Designing an Antibody Against Erysipelothrix Glutaredoxin

An arginine sits in a loop just beyond a helix of Erysipelothrix glutaredoxin, and that helix and its surroundings form the site for an antibody Fv. All structures and binding effects here are computed rather than measured, so they may be mistaken.

Target sequence: MTKIMMLTQDNCPKCMALKNYLELGLRNKYAEHIEVVKREDDPERFKSIALEHGIMATPVLIGGGEVLVDTNPSKVNAFFEKII

Starting heavy and light chains: VH: EVQLVESGGGLVQPGGSLRLSCAASEFTISSYDMSWVRQAPGKGLEWVSVILSAGQTYYADSVKGRFTISRDSSKNTLYLQMNSLRAEDTAVYYCARLLGHLGAEYWGQGTLVTVSS VL: DIQMTQPPSPLFASVGDRVTITCRASQSIYDQLAWYQQKPGKAPKLLIYKADTLQSGVPSRFSGSGSETEFTLTISSLQPDDFATYYCQQYLLLPWTFGQGTKVEIK

Predicted starting complex, target first:
Amino acid sequence: MTKIMMLTQDNCPKCMALKNYLELGLRNKYAEHIEVVKREDDPERFKSIALEHGIMATPVLIGGGEVLVDTNPSKVNAFFEKII
Amino acid sequence: EVQLVESGGGLVQPGGSLRLSCAASEFTISSYDMSWVRQAPGKGLEWVSVILSAGQTYYADSVKGRFTISRDSSKNTLYLQMNSLRAEDTAVYYCARLLGHLGAEYWGQGTLVTVSS
Amino acid sequence: DIQMTQPPSPLFASVGDRVTITCRASQSIYDQLAWYQQKPGKAPKLLIYKADTLQSGVPSRFSGSGSETEFTLTISSLQPDDFATYYCQQYLLLPWTFGQGTKVEIK
């Protein structure tokens, strides 16, 4: 099963928007493909992944050899359709 | 044609309860995301609640813990149970069928709820 | 919460005028914006979604534009049927929020 990592954190309006889009816009269609890595819950793992991929901001989707930093709804939809 | 008909509005005292109904025709209510939107007299629109086709529910902060959105597939009807009503809940309540999450494409005529002593 | 701001009402116009109504979001909502028309005593009617996509059955004189924080609804040649109140709504982030409305009135 192809897995997508979602890097996220508290107090992040764009993180909440992505979560809302995944749940409401995409109706949780990809929920079982997503592993959430939250900075506050696992800071060492978050840092390791962010450093590996050169991530400077959240949210981010990582998977299938791709990194999506501009998580607007159109690009999120295209990202999952390409990889899944 | 798609129709939504609200009922159950009326005059109620603060602290009281009302249940609004929205009868749907020409589509199966459980196949769509359904929402309640209200409009205080002379004011703008305020989103109240949504139930997704899969059954998840969400509420505006102003009504959380007091209002419950639900549906009955056998009656093809959406409900809004309103408890602990306050004066600020006075509004016309519309039910709406959403175009996915992209906006409300079909609306009922609305039902007036007045909360006054 | 995302605040949606529309200019002060009313906006006075004559039949045939080009009417422009603006809407500003307090933070980026990408293109996740809908426009509604509401006439007195009636429910709102969806005109536009995704900022620029015309709902089926809506006259082509209506168009939408903008992205991120600034959005515009345009009526290219105002008709008598277009005197109404217009609301923008964002649907990116719960709670979904509406602008306060812009009423288009006869000059």
């Amino acid at each position: 099963m192809t897995k997508i990592m979602m890097l996220t954190q508290d107090n992040c309006p764009k993180c909440m928007a992505l979560k809302n889009y995944l749940e409401l816009g995409l109706r949780n269609k990809y929920a079982e493909h997503i592993e959430v890595v939250k900075r506050e819950d696992d800071p060492e793992r978050f840092k390791s992944i962010a450093l590996e991929h050169g991530i400077m901001a959240t949210p981010v989707l990582i998977g299938g050899g791709e990194v999506l930093v501009d998580t607007n709804p159109s690009k999120v939809n295209a990202f999952f359709e390409k990889i899944i | 044609e798609v129709q939504l008909v609200e009922s159950g509005g009326g005059l109620v005292q603060p602290g009281g309860s009302l249940r609004l109904s929205c009868a749907a025709s020409e589509f199966t209510i459980s196949s769509y995301d359904m929402s309640w939107v209200r409009q205080a007299p002379g004011k703008g629109l305020e989103w109240v609640s949504v139930i997704l086709s899969a059954g998840q529910t969400y509420y505006a902060d102003s009504v959380k813990g007091r209002f419950t959105i639900s549906r009955d597939s056998s009656k093809n009807t959406l409900y809004l149970q309103m408890n602990s009503l306050r004066a600020e809940d006075t509004a016309v309540y519309y039910c709406a069928r959403l175009l996915g999450h992209l906006g409300a494409e079909y609306w009922g005529q609305g039902t007036l709820v007045t909360v006054s002593s | 919460d995302i605040q949606m701001t529309q200019p002060p009402s009313p906006l006075f116009a004559s039949v045939g005028d080009r009417v422009t109504i603006t809407c500003r979001a307090s933070q980026s909502i990408y293109d996740q914006l809908a426009w509604y028309q509401q006439k007195p005593g009636k429910a709102p009617k969806l005109l536009i979604y995704k900022a620029d996509t015309l709902q089926s059955g809506v006259p082509s004189r209506f168009s939408g534009s903008g992205s991120e924080t600034e959005f515009t609804l345009t009526i290219s040649s105002l008709q008598p049927d277009d005197f109404a109140t217009y609301y923008c709504q964002q649907y990116l982030l719960l709670p979904w929020t509406f602008g306060q409305g812009t009423k288009v009135e006869i000059k």

Numbering runs sequentially along each chain, not by an antibody scheme. Initially, target Arg27 pairs with heavy Asp33 and Ser53, while residues from both chains gather around target Leu24. The light chain also covers target Met16, Ala17, Asn72 and Pro73. Each design modifies the baseline, meaning the best design so far.

1. Is heavy Asp33→Ala with light Tyr30→Arg beneficial, detrimental or neutral? Strongly detrimental, by prediction. In the baseline, Asp33 forms a salt bridge with target Arg27, and Tyr30 packs against target Asn72 and Pro73. Alanine cannot supply the charge, and arginine lacks the ring. No reliable pose emerges, and either replacement could be responsible.

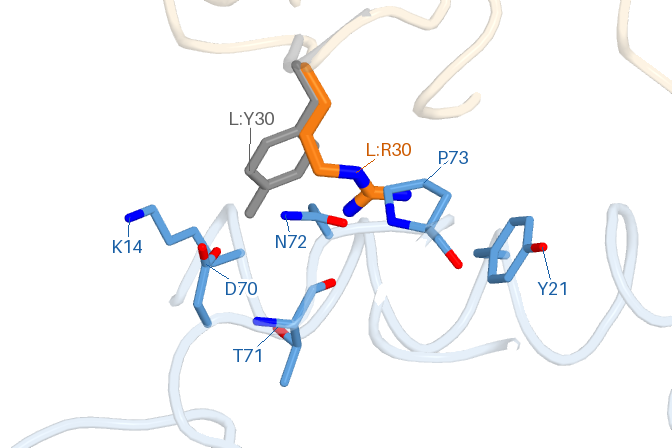
Light Tyr30→Arg overlaid on the earlier pose near target Asn72 and Pro73, with the old side chain gray, the new one orange and target residues blue. Dashes in these pictures mark polar contacts in a single prediction; the text counts only contacts that most of the models share.

2. Does light Tyr30→Trp alone bind more tightly than the baseline? No; predicted binding is far weaker. Aromatic rings often stack well on proline, yet the model cannot settle on a placement for this design. The larger ring system may not fit where tyrosine meets target Asn72 and Pro73.

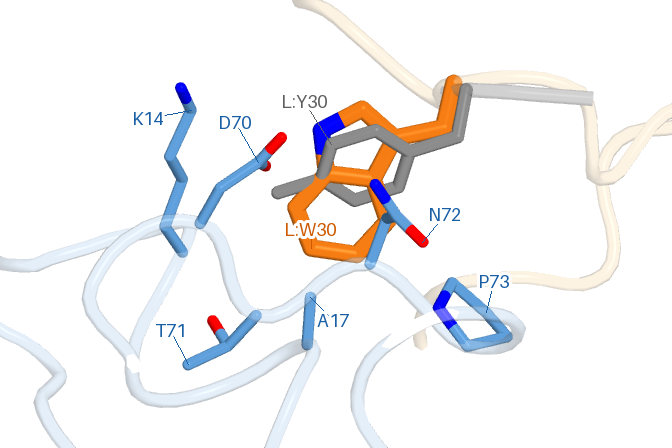
Light Tyr30→Trp near target Thr71, Asn72 and Pro73.

3. Would light Leu93→Ile with light Leu94→Val bind more tightly or more loosely? More tightly, the model predicts. Ile93 keeps the contact with target Met16 and adds target Ala17. Val94 stays against target Leu24 and gains a backbone hydrogen bond to target Asn20. These beta-branched side chains may seat CDR-L3 better along the helix, though their contributions cannot be separated. Both enter the baseline.

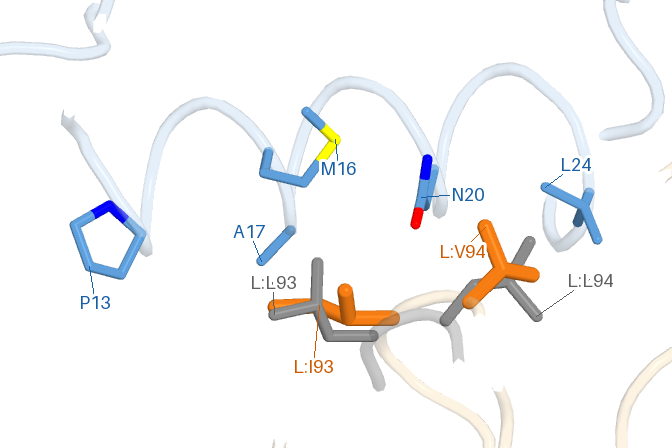
Light Leu93→Ile and Leu94→Val beside target Met16, Ala17, Asn20 and Leu24.

4. How should heavy Ser31→Thr, heavy Ser53→Asn and light Tyr30→Ile together be rated? As highly detrimental in the prediction. Beforehand, Ser31 grazes target Arg27, Ser53 hydrogen-bonds to it, and Tyr30 rests on target Asn72 and Pro73. The new arrangement is too uncertain to read, and with both ends of the interface altered, no single cause stands out.

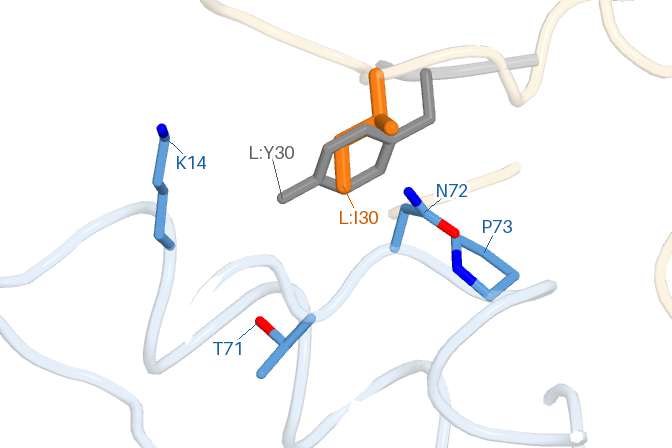
Light Tyr30→Ile near target Lys14, Asn72 and Pro73.

5. Does light Tyr30→Leu tighten binding? No; it is expected to be much weaker. Leucine is hydrophobic but offers neither a flat face nor a hydroxyl to target Asn72 and Pro73, and no dependable pose results. Taken with tryptophan, this suggests that hydrophobic bulk is not enough here.

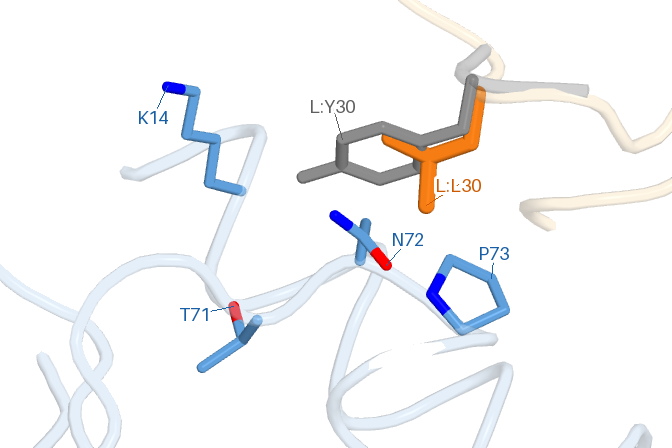
Light Tyr30→Leu overlaid on the earlier pose near target Asn72 and Pro73.

6. Is the grip tighter or looser with heavy Tyr58→Arg? Looser, as modelled. Tyrosine hydrogen-bonds to target Glu23 and leans on target Leu24. Arginine turns that bond into a salt bridge and still touches the leucine, so the contacts alone do not explain the decline. Perhaps a rigid ring covers Leu24 better than a flexible, charged chain.

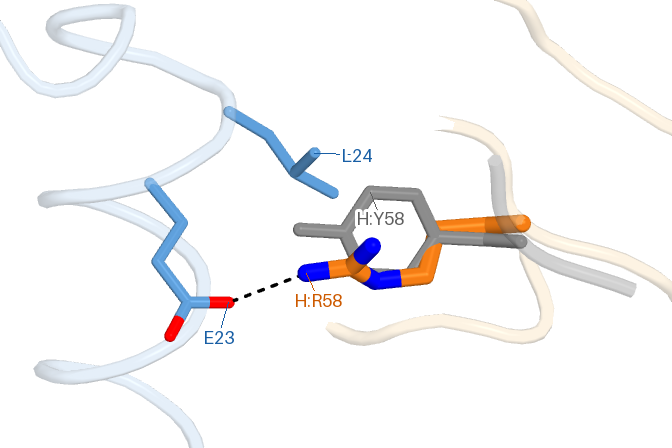
Heavy Tyr58→Arg beside target Glu23 and Leu24.

7. Is light Tyr30→Thr helpful, harmful or neutral? Very harmful, according to the calculation. Threonine retains a hydroxyl but is probably too short to reproduce tyrosine's packing on target Asn72 and Pro73. The binding position becomes uncertain.

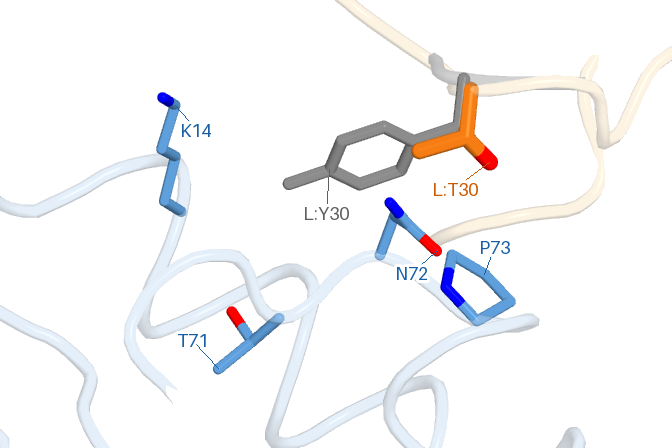
Light Tyr30→Thr overlaid on the earlier pose near target Asn72 and Pro73.

8. Does heavy Ser53→Asn with light Ile93→Gln outbind the baseline? No; computed binding is weaker. Serine's hydrogen bond to target Arg27 gives way to a glancing touch from asparagine. Gln93 keeps target Met16 but trades target Ala17 for Asn20, putting a polar group where a nonpolar one lay. Either change could account for the loss.

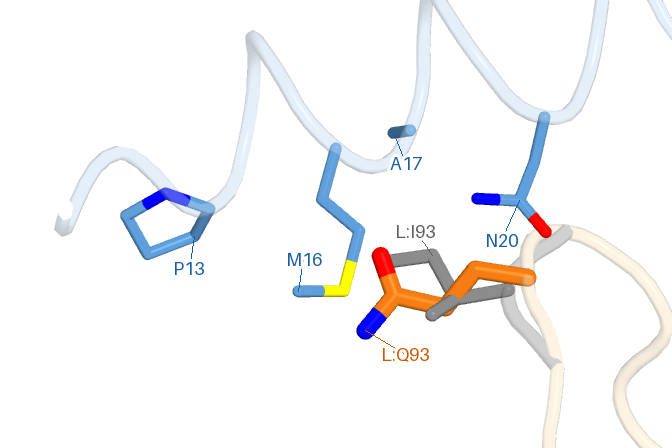
Light Ile93→Gln beside target Met16, Ala17 and Asn20.

9. Would light Tyr30→Val hold the target more tightly or more loosely? Far more loosely, the prediction says. Tyrosine's contacts with target Asn72 and Pro73 go, with no trustworthy pose in their place. Since larger, smaller, polar and nonpolar substitutes all fare badly, this spot seems to need tyrosine's particular shape.

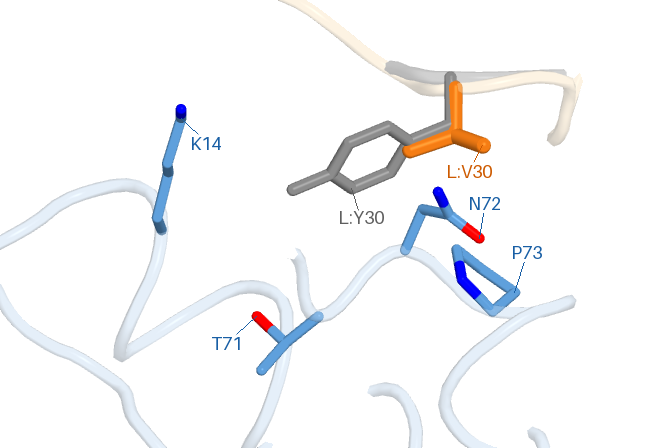
Light Tyr30→Val overlaid on the earlier pose near target Asn72 and Pro73.

10. Which describes heavy Gly100→Arg: beneficial, detrimental or neutral? Beneficial, as computed. Glycine has no lasting target contact, whereas Arg100 makes a backbone hydrogen bond to target Arg27. Heavy Leu99 gains such a bond too, and heavy Leu102 settles on target Leu24. Meanwhile, heavy Ser53 loses its bond to Arg27, and heavy His101 leaves target Leu24 and Gly25. The gain plausibly comes from reshaping CDR-H3, since two arginines offer no charge attraction. Arg100 joins the baseline.

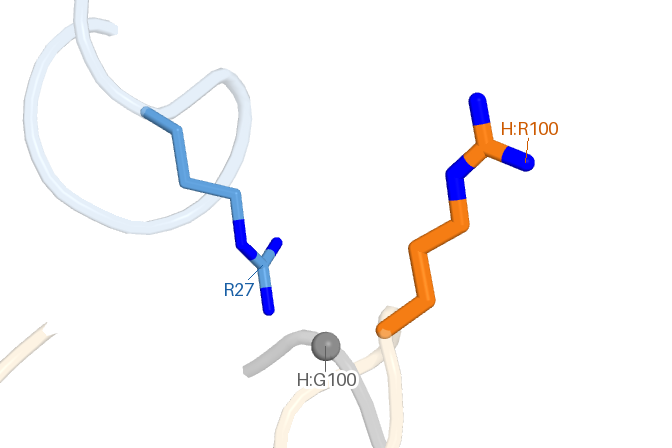
Heavy Gly100→Arg beside target Arg27.

11. Does heavy Tyr58→Asp give tighter binding? No; modelled binding is far weaker. The hydrogen bond to target Glu23 and the packing on target Leu24 both vanish, and a new hydrogen bond from heavy Gln56 to target Asn28 does not compensate. Aspartate is short and probably repelled by the glutamate. Like arginine, it also lacks the ring.

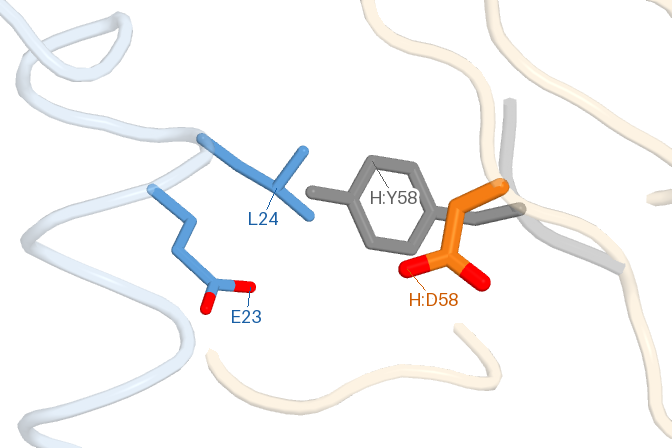
Heavy Tyr58→Asp near target Glu23 and Leu24.

12. Do heavy Asp33→Glu, heavy Arg100→Asp and light Tyr30→Ala together tighten or loosen binding? They are predicted to loosen it greatly. The first two alter partners of target Arg27, and the third removes the ring from target Asn72 and Pro73. No credible pose is found. Earlier designs make Ala30 a likely contributor, so this says little about the acidic replacements themselves.

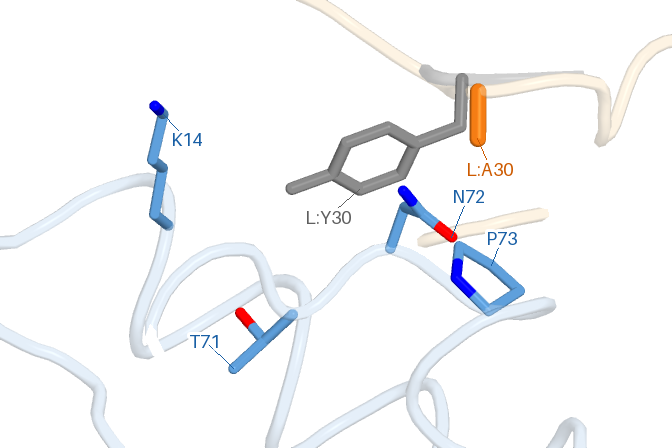
Light Tyr30→Ala overlaid on the earlier pose near target Asn72 and Pro73.

13. Is heavy Val50→Trp a gain, a loss or neither? A large predicted loss. Valine only brushes target Leu24, which might suggest room to fill, but tryptophan leaves the complex without a well-defined pose. The leucine already has several binder neighbors, and a bulky ring may crowd them.

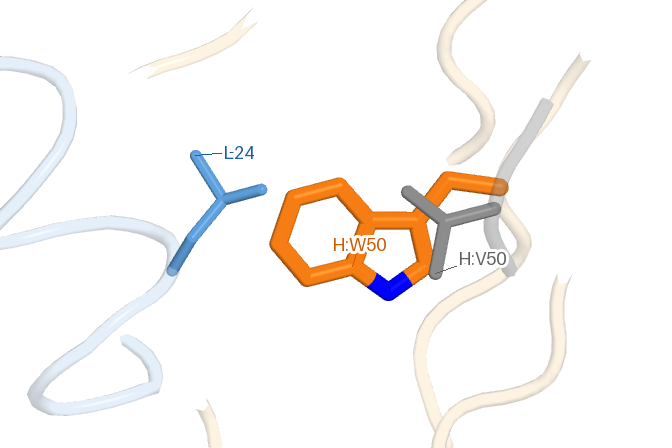
Heavy Val50→Trp overlaid on the earlier pose near target Leu24.

14. Is binding tighter with light Gln32→Ile? No; it is computed to be much weaker. Glutamine lies against target Pro73, and isoleucine yields no convincing placement. Although proline is nonpolar, this position may need glutamine's reach or polar tip, or may not tolerate branching near the backbone.

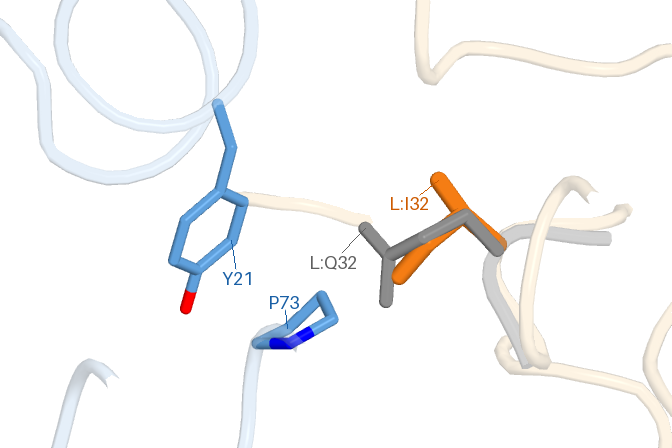
Light Gln32→Ile near target Tyr21 and Pro73.

15. Would heavy Leu99→Val, light Leu92→Phe and light Ile93→Thr together bind more tightly or more loosely? Much more loosely, by prediction. In the baseline, Leu99 makes a backbone hydrogen bond to target Arg27, while Leu92 and Ile93 cover target Ala17. The new pose is unresolved. Phenylalanine may be too bulky, threonine too polar, or valine disruptive to CDR-H3; this design cannot tell which.

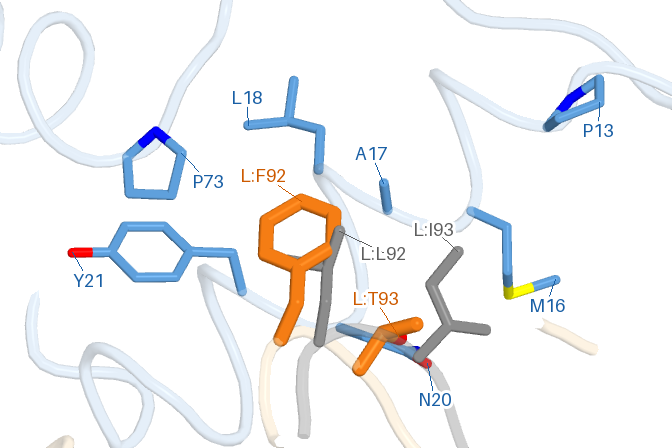
Light Leu92→Phe and Ile93→Thr overlaid on the earlier pose near target Met16, Ala17 and Tyr21.

16. Are heavy Gln56→Ser, light Leu33→Phe and light Thr53→Glu jointly beneficial, detrimental or neutral? Beneficial, in the model. Gln56 makes only faint contact with target Asn28, and Ser56 has no persistent contact. Neither light position engages the target steadily, before or after. The contacts do not explain the gain, and no one replacement can be credited. All three pass into the baseline.

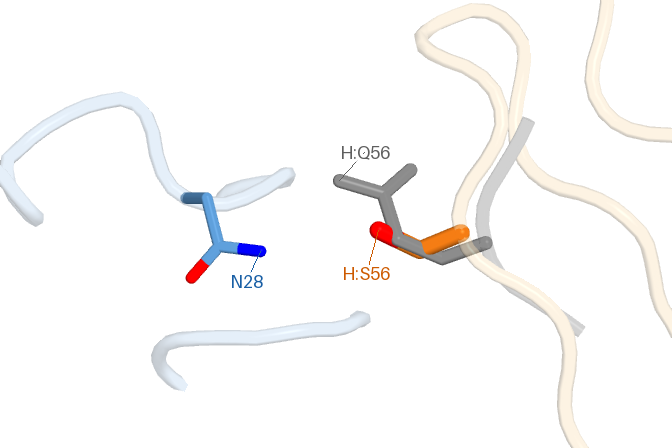
Heavy Gln56→Ser near target Asn28.

17. Does heavy Gly103→Pro bind more tightly than the baseline? Yes, it is predicted to. Neither residue makes steady contact with the target, so the effect is presumably indirect. Proline restricts the backbone and may hold CDR-H3 in a shape that presents heavy Arg100 and Leu102 well. Pro103 is kept.

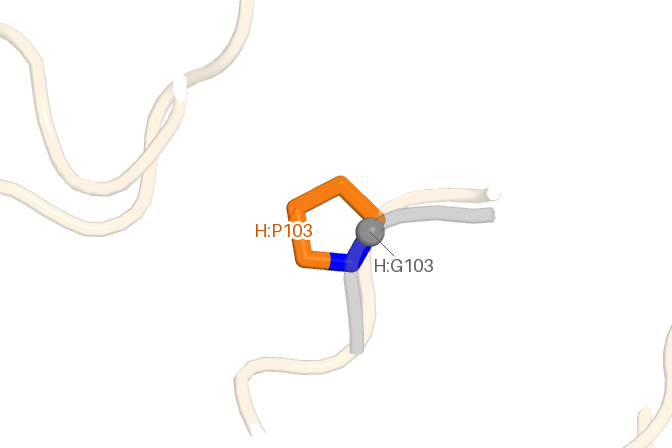
Heavy Gly103→Pro, with no target residue close enough to be drawn.

Design 17 is the best overall, with a confidently modelled interface and far better predicted binding than the start. It carries heavy Gln56→Ser, Gly100→Arg and Gly103→Pro, plus light Leu33→Phe, Thr53→Glu, Leu93→Ile and Leu94→Val.

Final heavy and light chains: VH: EVQLVESGGGLVQPGGSLRLSCAASEFTISSYDMSWVRQAPGKGLEWVSVILSAGSTYYADSVKGRFTISRDSSKNTLYLQMNSLRAEDTAVYYCARLLRHLPAEYWGQGTLVTVSS VL: DIQMTQPPSPLFASVGDRVTITCRASQSIYDQFAWYQQKPGKAPKLLIYKADELQSGVPSRFSGSGSETEFTLTISSLQPDDFATYYCQQYLIVPWTFGQGTKVEIK

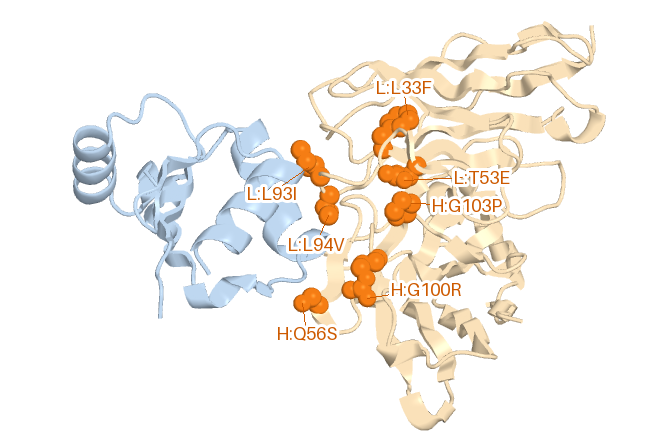
The whole final complex, with the target pale blue, the binder pale orange and side chains that differ from the start as orange spheres.

What does this target want from a binder? The predictions favor a hydrophobic collar around target Leu24, supplied by heavy Leu52, Tyr58 and Leu102 and light Val94 and Trp96. Heavy position 58 does best as tyrosine, which also hydrogen-bonds to target Glu23. Target Arg27 is met by the negative charge of heavy Asp33 and a backbone hydrogen bond at heavy Arg100, in a loop that does better with proline than glycine at 103.

On the light chain, the predictions favor aliphatic residues at 92 to 94, covering target Ala17 and allowing a backbone hydrogen bond to target Asn20. Light Tyr30 and Gln32 are best retained against target Pro73, with the tyrosine also reaching target Asn72. The computed outcomes argue against replacing light Tyr30, putting either charge at heavy 58, and placing tryptophan at heavy 50 or isoleucine at light 32. Polar residues at light 93 and changes to heavy Asp33 also look risky, though they are tested only alongside other replacements.